A surface that mixes charged and oily side chains sets a binder two tasks: to cover the hydrocarbon closely, and to supply partners for the polar groups it takes out of water. The target here, a bacterial four helix bundle protein, presents such a site, with glutamates bordering a patch of isoleucine, leucine and proline. The binder is a nanobody, numbered sequentially along its chain. All structures and outcomes below are computed by a structural model, so they are plausible but untested.

Target sequence: MTQPSSKYDLEERTAQFGESVIILCRTIKQDSICSPIINQLIRSATSIGANYSEANAASSRKDFSNKIFICKKEAQETRHWLRMLRTALPSLAEPPEPIVSECQELTLIFQKITSSLRQNTGTLKIDKLKI

Starting nanobody: QVQLVESGGGLVQAGGSLRLSCAASESISSFKTMGWFRQAPGPEREFVATIRWSRGSTYYRNSVKGRFTISRDNAKNTVYLQMNNMKPEDTAVYYCAALNRHIYMSVDTADYWGQGTQVTVSS

Modelled complex:
């Protein structure tokens, strides 16, 4: 098995985030309350990496910027569904705090990227961001 | 083969303190998450605390917050659990665990486990 990618590989980091959410959800016994929340959580969490992968394949700066904005929206939505899940499962045996914390970090990263793009500063230096 | 070896267990009176150590056979920077679980006689192992390699963020079971502290020493390839103000409910076998790739560790998905160290809290 290959080693994890470097701390600057945001594509791998967002993919691993989606995987971690899947792992969390697999620990949950499904019922009529949790199932709709889990469905939405998995969709939004895994969409972060999918949209970031599309951003990396973007054909223009505008296309890249739009995809990064979607990544930020999906991260914010994921935070919402994590809050709903905690309410639905008040005695969750393994608390989701590591996932909540990572979701917040990803949101901040995408906010920094979008702010840099709005300043129209030319080459974006993603490898200089703390990720 | 990764090996995790716990030490520092023993008998302590209620209100007392113990410090557990988990020595890893390779650099702990290899793991995205390390942590501690415990098992009392009876049902399943339960989460106690984890530490994330990146930024050193720590996460705790609610019943141990404020009493237990997880930490690491990268030079010694060791993760610690400082247990203060111990209660009889803390009596269990404590297990060190590590996870290569993910930030959320469950009993079913941890990649490596230690053999455990007994902790007993007398009243």
């Amino acid at each position: 098995m290959t080693q994890p990618s470097s701390k600057y590989d945001l594509e791998e980091r967002t993919a691993q985030f989606g995987e971690s959410v899947i792992i969390l959800c697999r620990t949950i016994k499904q019922d009529s309350i949790c199932s709709p929340i889990i469905n939405q959580l998995i969709r939004s969490a895994t969409s972060i990496g999918a949209n970031y992968s599309e951003a990396n394949a973007a054909s223009s700066r505008k296309d890249f910027s739009n995809k990064i904005f979607i990544c930020k929206k999906e991260a914010q939505e994921t935070r919402h569904w994590l809050r709903m899940l905690r309410t639905a499962l008040p005695s969750l045996a393994e608390p989701p705090e590591p996932i909540v914390s990572e979701c917040q970090e990803l949101t901040l990263i995408f906010q920094k990227i979008t702010s840099s793009l709005r300043q129209n500063t030319g080459t974006l230096k993603i490898d200089k961001l703390k990720i | 083969q990764v090996q995790l070896v716990e030490s520092g267990g023993g008998l302590v009176q209620a209100g007392g303190s113990l410090r557990l150590s988990c020595a890893a056979s390779e650099s702990i920077s290899s793991f995205k998450t390390m942590g501690w679980f415990r098992q009392a006689p009876g049902p399943e192992r339960e989460f106690v605390a984890t530490i994330r390699w990146s930024r050193g963020s720590t996460y705790y079971r609610n019943s141990v917050k404020g009493r237990f502290t997880i930490s690491r020493d990268n030079a010694k390839n060791t993760v610690y659990l400082q247990m203060n103000n111990m209660k009889p409910e803390d009596t269990a076998v404590y297990y060190c665990a590590a996870l290569n790739r993910h930030i959320y560790m469950s009993v079913d998905t941890a990649d490596y486990w230690g053999q455990g160290t007994q902790v007993t809290v007398s009243s």

At the start, the binder's CDR3 loop lies across target Ile23, Leu24 and Ile99, while its Arg52, Arg55 and Arg101 pair with target glutamates. Each candidate is made from, and compared with, the reference, meaning the best design so far. Substitutions are always in the binder, and the residues they contact are the target's.

## Candidate 1: position 103

The first substitution is isoleucine 103 to valine, in CDR3. The isoleucine packs against target Ile99 and Glu102, and its backbone hydrogen-bonds to Ser20. The candidate ranks far lower, and the model cannot place it reliably. Valine is one carbon shorter, so it may underfill the space in this version of the loop.

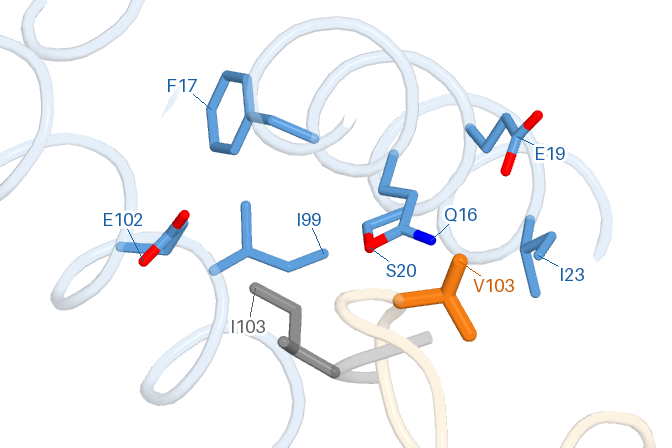
Isoleucine 103 to valine near target Ser20, Ile99 and Glu102, with the old side chain gray, the new one orange and the target blue. These views use one predicted model apiece and draw its polar contacts as dashes; the description keeps to bonds found in a majority of the models.

## Candidate 2: positions 102 and 104

Histidine 102 to glycine is paired with tyrosine 104 to phenylalanine, both in CDR3. The histidine hydrogen-bonds to target Glu19 and touches Ile23. The tyrosine lies against Leu24, Glu94 and Ile99 and hydrogen-bonds to the Glu94 backbone.

The predicted effect is negative. The binder shifts, its Gly102 finds no stable partner, and its Phe104 rests on Leu24, Pro95 and Ile99. Lost hydrogen bonds may explain the decline, including one from binder Lys32 to Gln16.

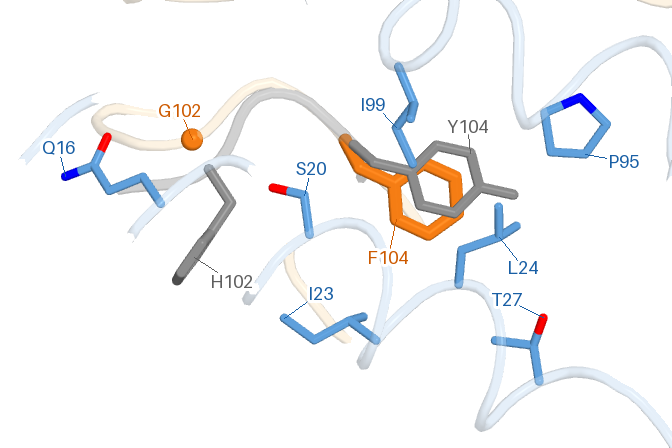
Histidine 102 to glycine and tyrosine 104 to phenylalanine, with target Ile23, Leu24, Pro95 and Ile99.

## Candidate 3: positions 103 and 109

Isoleucine 103 to threonine alters the contact with target Ile99 and Glu102, while threonine 109 to serine alters a CDR3 contact with Ile23. This pair comes out far behind in the prediction, with no dependable pose. A hydroxyl beside oily Ile99 could be costly, though the substitutions are not separated here.

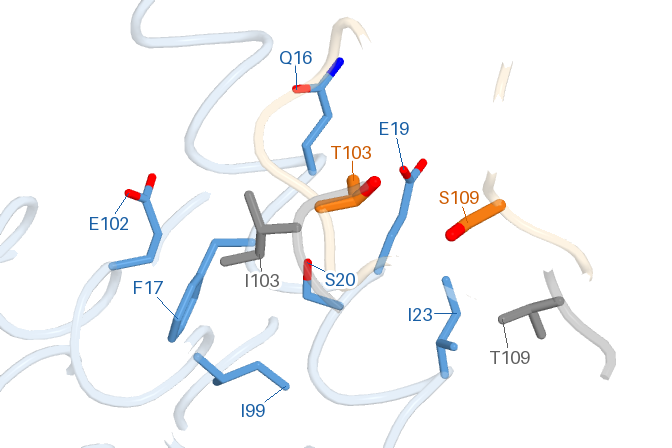
Isoleucine 103 to threonine and threonine 109 to serine, with target Ser20, Ile23 and Ile99.

## Candidate 4: positions 55, 104, 106 and 109

In CDR2, arginine 55 to phenylalanine replaces a salt bridge partner of target Glu105. With it come tyrosine 104 to valine, serine 106 to asparagine and threonine 109 to aspartate, at residues that respectively cover the Leu24 patch, graze Thr27 and Glu94, and touch Ile23.

The ranking is essentially unchanged, and the reference stays. In a shifted pose, binder Phe55 packs on target Glu105, Leu108 and Ile109, and binder Arg52 gains hydrogen bonds to Pro98 and Ser101. The altered CDR3 residues make little or no contact, so gains at CDR2 may offset losses at CDR3.

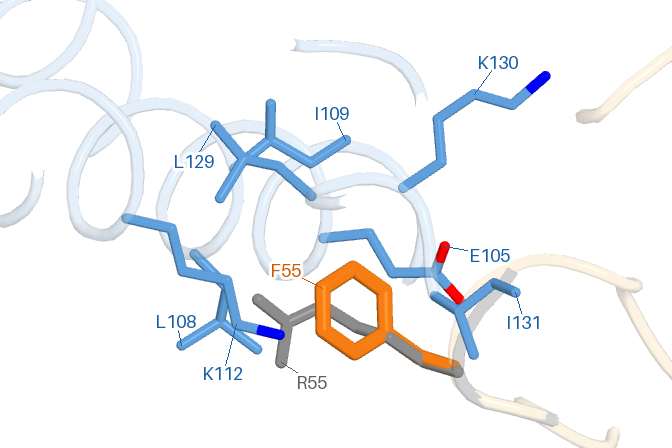
Arginine 55 to phenylalanine near target Glu105, Leu108 and Ile109, with the old binder laid onto the new pose.

## Candidate 5: position 104

Tyrosine 104 to phenylalanine, on its own, removes the hydroxyl from the ring lying beside target Leu24, Glu94 and Ile99. The predicted effect is strongly negative, and the placement becomes uncertain. The starting loop may rely on the hydrogen bond to the Glu94 backbone.

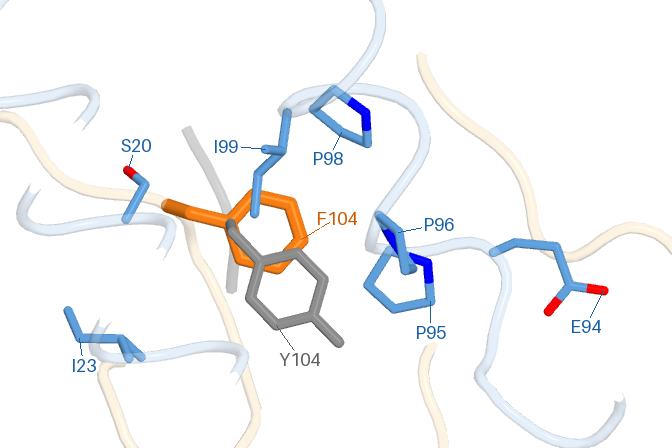
Tyrosine 104 to phenylalanine, with target Glu94, Pro95 and Ile99.

## Candidate 6: position 104

Tyrosine 104 to lysine exchanges the same ring, next to target Leu24 and Glu94, for a flexible, positive chain. It ranks much lower and yields no trustworthy pose. Although a glutamate is close, a charged amine probably suits this largely oily patch poorly.

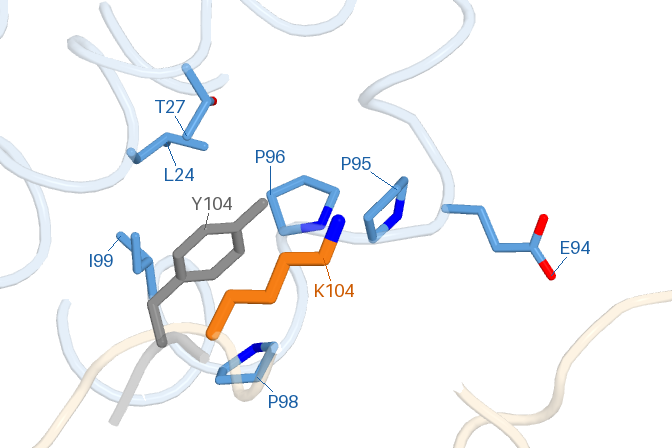
Tyrosine 104 to lysine, with target Leu24, Glu94 and Ile99.

## Candidate 7: position 109

Threonine 109 to serine trims a methyl group from a residue touching target Ile23. The candidate comes out ahead in the prediction and becomes the reference. Serine keeps that contact, so the contacts do not readily explain the gain. Suspicion for candidate 3 now falls on Thr103, alone or in combination.

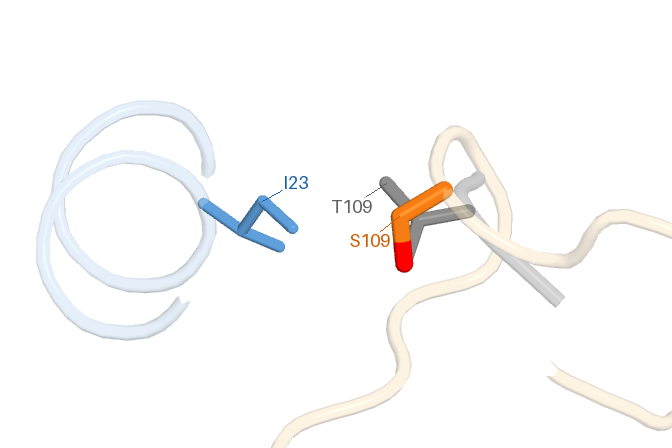
Threonine 109 to serine beside target Ile23.

## Candidate 8: positions 32 and 101

Lysine 32 to tyrosine, in CDR1, accompanies arginine 101 to lysine, in CDR3. The lysine hydrogen-bonds to target Gln16, and the arginine forms a salt bridge with Glu12. Together they rank lower. Binder Tyr32 keeps its hydrogen bond, but Lys101 only brushes Gln16 and loses the bridge, suggesting that arginine's reach matters as well as its charge.

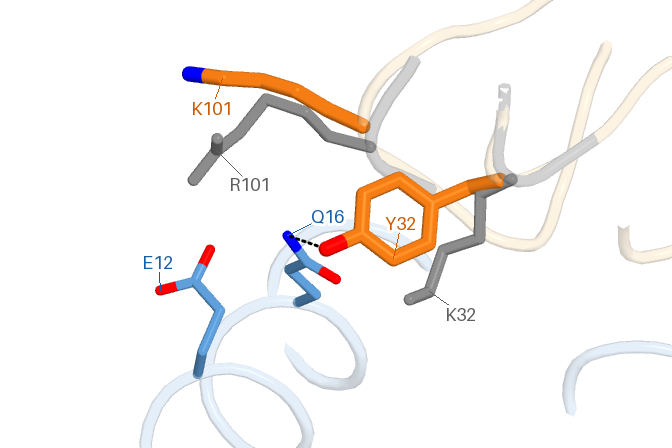
Lysine 32 to tyrosine and arginine 101 to lysine, with target Glu12 and Gln16.

## Candidate 9: position 104

Tyrosine 104 to phenylalanine is now made in the Ser109 reference, where the ring packs against target Ile23, Leu24 and Ile99. The predicted effect is negative. Phenylalanine keeps these partners and adds Glu94, but binder Arg55 approaches target Arg13. Repulsion between those positive charges may contribute.

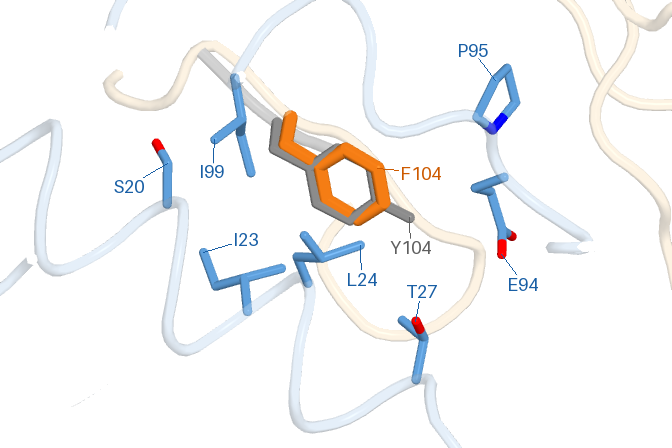
Tyrosine 104 to phenylalanine among target Ile23, Leu24, Glu94 and Ile99.

## Candidate 10: positions 102 and 106

Histidine 102 to glycine is combined with serine 106 to proline. The histidine hydrogen-bonds to target Glu19 and packs on Ser20 and Ile23, while the serine only skims Ile23 and Thr27.

The candidate ranks far lower. Proline packs on Ile23 and Thr27, but the pose moves, glycine makes scant contact, and binder Tyr104 and Ser109 both leave Ile23. Proline's rigid ring may be distorting the loop.

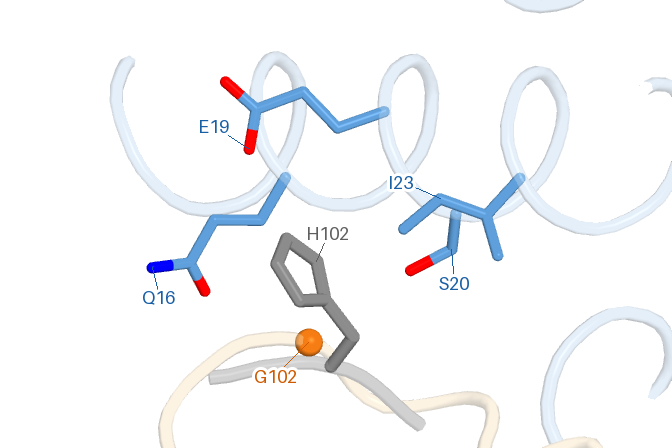
Histidine 102 to glycine, with target Glu19, Ser20 and Ile23.

## Candidate 11: position 102

Histidine 102 to glycine alone removes the side chain that meets target Glu19, Ser20 and Ile23. It comes out behind in the prediction. Glycine merely grazes Gln16 and Ser20, and binder Lys32 loses its hydrogen bond to Gln16, apparently without compensation. The milder decline suggests that proline added to the penalty in candidate 10.

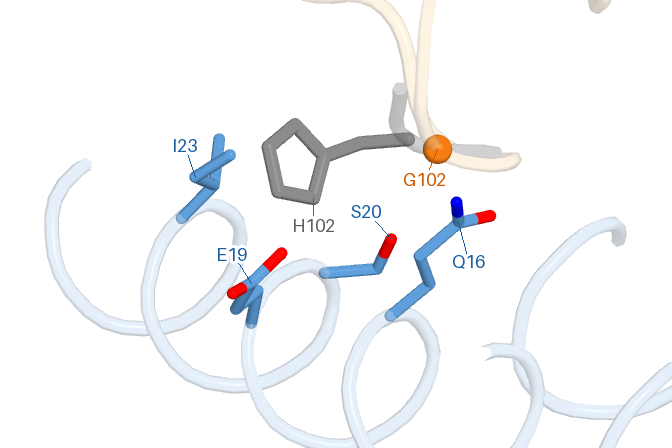
Histidine 102 to glycine, with target Gln16, Glu19 and Ser20.

## Candidate 12: positions 103 and 104

Isoleucine 103 to tyrosine and tyrosine 104 to phenylalanine alter neighbours that flank target Ile99, the first also touching Ser20 and Glu102, the second Ile23 and Leu24. The predicted effect is strongly negative, and no convincing complex forms. Since Phe104 alone costs less in this reference, a ring at 103 is probably too bulky.

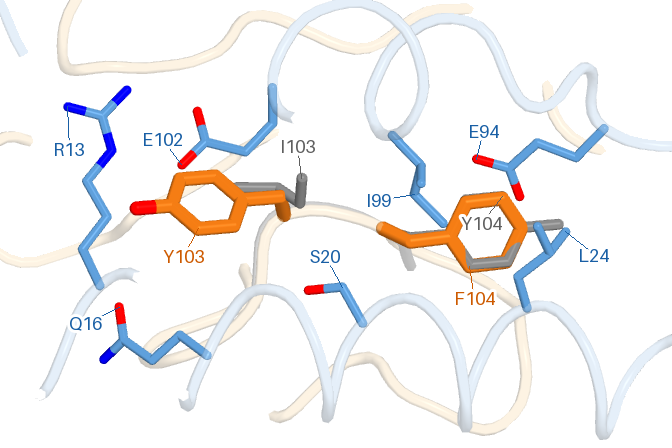
Isoleucine 103 to tyrosine and tyrosine 104 to phenylalanine, with target Ser20, Leu24, Ile99 and Glu102.

## Candidate 13: positions 101 and 104

Arginine 101 to tyrosine changes the partner of target Glu12, and tyrosine 104 to tryptophan enlarges the ring on Ile23, Leu24 and Ile99. The pair falls far behind in the prediction, with its pose unresolved. Lost charge pairing, crowding or both could be responsible.

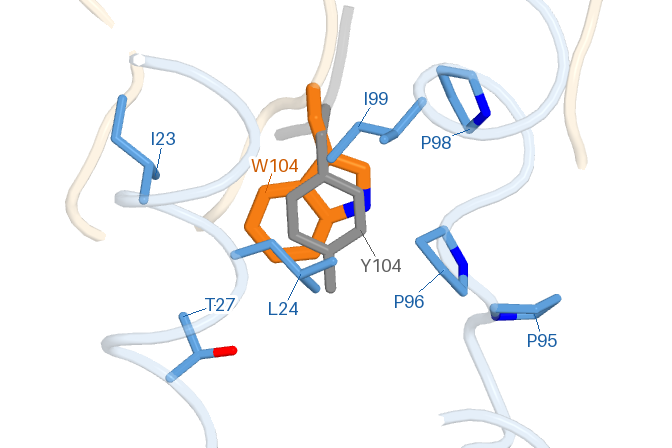
Tyrosine 104 to tryptophan, with target Ile23, Leu24 and Ile99.

## Candidate 14: positions 53, 102, 103 and 104

Tryptophan 53 to leucine changes a CDR2 residue with no persistent target contact. It joins histidine 102 to glycine, isoleucine 103 to valine and tyrosine 104 to phenylalanine, in the stretch covering target Glu19, Ser20, Ile23, Leu24 and Ile99.

This candidate ranks higher, and all four substitutions enter the reference. The binder's Gly102 backbone hydrogen-bonds to Gln16, while its Lys32 stops doing so. Val103 keeps the backbone bond to Ser20, and Phe104 extends its packing to Ser20 and Glu94.

Each CDR3 substitution ranked lower when tried singly. Together they may let the loop settle differently, although Leu53, which still makes no steady contact, could contribute indirectly.

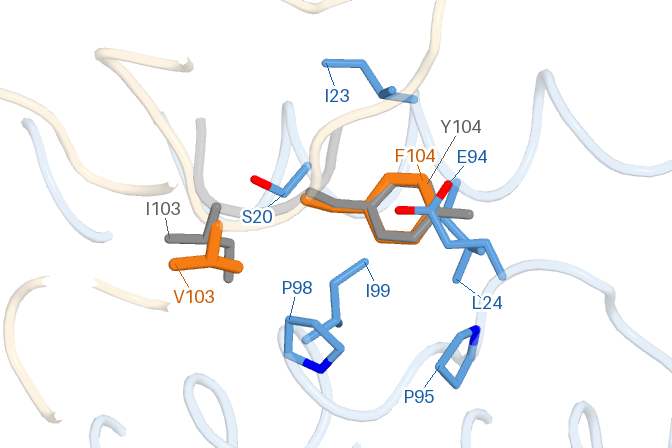
Isoleucine 103 to valine and tyrosine 104 to phenylalanine, with target Ser20, Ile23, Leu24 and Ile99.

## Candidate 15: positions 103 and 104

Valine 103 to tyrosine and phenylalanine 104 to leucine move the aromatic ring back one position. The valine packs on target Ile99 and Glu102, and the phenylalanine covers the Ile23 and Leu24 patch. The result ranks far lower, without a reliable pose. As in candidate 12, tyrosine may not fit at 103, and leucine may also cover too little.

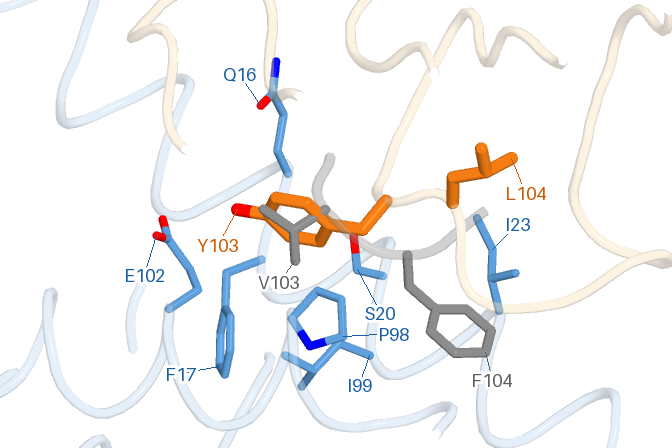
Valine 103 to tyrosine and phenylalanine 104 to leucine, with target Ser20, Ile23, Ile99 and Glu102.

## Candidate 16: positions 32, 103, 104 and 106

Valine 103 to isoleucine and phenylalanine 104 to tyrosine restore the original residues beside target Ile99. They come with lysine 32 to isoleucine and serine 106 to proline, at light contacts with Gln16 and the Ile23 region respectively.

The predicted effect is strongly negative. Proline again packs on Ile23 and Thr27, but binder Ile103 leaves Ile99 and Tyr104 keeps only Leu24 and Ile99. Salt bridges from binder Arg52 to Glu105 and from Arg101 to Glu12 disappear, suggesting a disturbance across the interface.

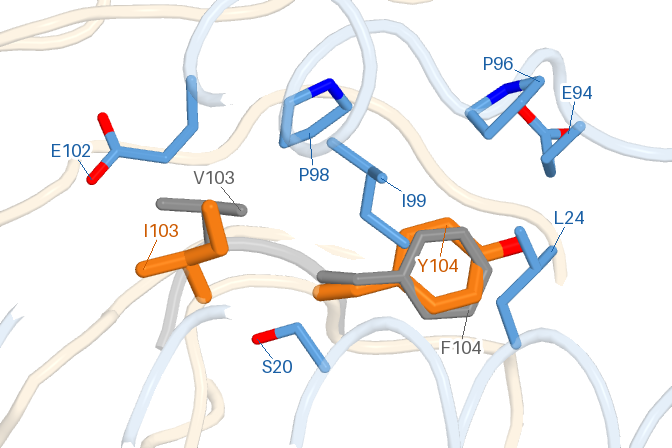
Valine 103 to isoleucine and phenylalanine 104 to tyrosine, with target Leu24, Pro98, Ile99 and Glu102.

## Candidate 17: positions 32, 52, 101 and 102

Arginine 52 to tyrosine and arginine 101 to threonine replace residues that bridge to target Glu102 and Glu105, and to Glu12 and Glu19, respectively. Lysine 32 to asparagine and glycine 102 to leucine alter a faint contact and a backbone hydrogen bond with Gln16. The candidate comes out far behind in the prediction and has no settled placement. Losing charge pairing on both flanks is a likely cause, though not an isolated one.

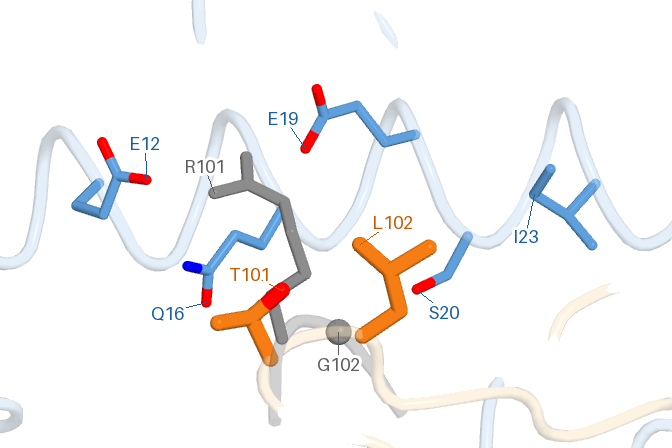
Arginine 101 to threonine and glycine 102 to leucine, with target Glu12, Gln16 and Glu19.

## Candidate 18: positions 33 and 99

Threonine 33 to valine, in CDR1, and leucine 99 to histidine, in CDR3, change residues with no lasting target contact. The predicted effect is positive, and both are carried forward. Binder His99 just reaches Ile23, Val33 stays clear of the target, and Val103 gains packing on Pro98. These small differences hardly explain the gain, which may come from better support for the loop.

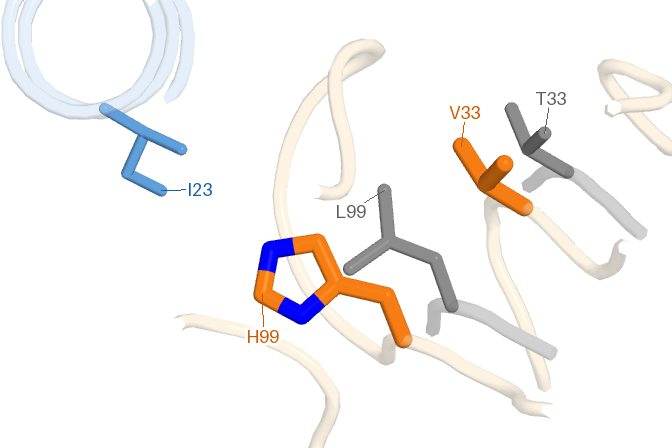
Threonine 33 to valine and leucine 99 to histidine, with target Ile23.

## What the target wants

Candidate 18 is the best design overall, ranking far higher than the start with a confidently modelled interface. It carries Val33, Leu53, His99, Gly102, Val103, Phe104 and Ser109.

Final nanobody: QVQLVESGGGLVQAGGSLRLSCAASESISSFKVMGWFRQAPGPEREFVATIRLSRGSTYYRNSVKGRFTISRDNAKNTVYLQMNNMKPEDTAVYYCAAHNRGVFMSVDSADYWGQGTQVTVSS

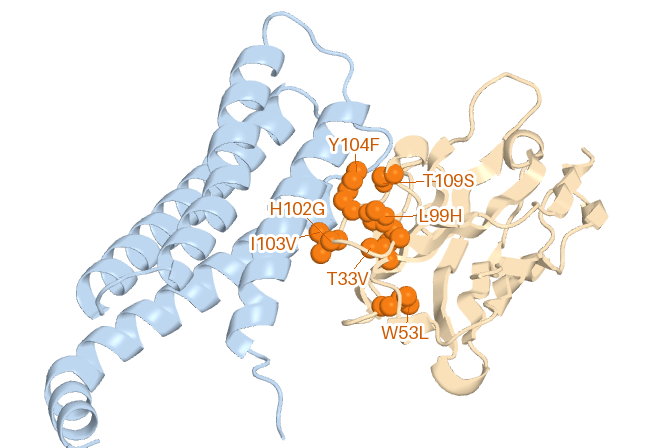
The final complex, with the target pale blue, the binder pale orange and side chains that differ from the start as orange spheres.

The predictions favor a close-fitting hydrophobic centre. Binder position 103 needs a compact aliphatic side chain against target Pro98, Ile99 and Glu102, with its backbone bonded to Ser20. Position 104 suits a single aromatic ring over Ile23, Leu24 and Ile99. Glycine, valine and phenylalanine at 102 to 104 are favored only as a set, tested with Leu53, and serine is preferred at 109 beside Ile23.

On the flanks, the predictions favor keeping binder Arg101 against target Glu12 and Glu19, and Arg52 against Glu102 and Glu105. Binder Arg55 also pairs with Glu105, though it may be replaceable. Binder Phe47 and Tyr59 cover the target from Glu94 to Pro98 but are never varied.

The predictions disfavor designs with threonine or tyrosine at 103, lysine, leucine or tryptophan at 104, proline at 106, or no arginine at 101. Most of that evidence comes from combined substitutions, and on this target a residue's predicted value depends heavily on its neighbours in the loop.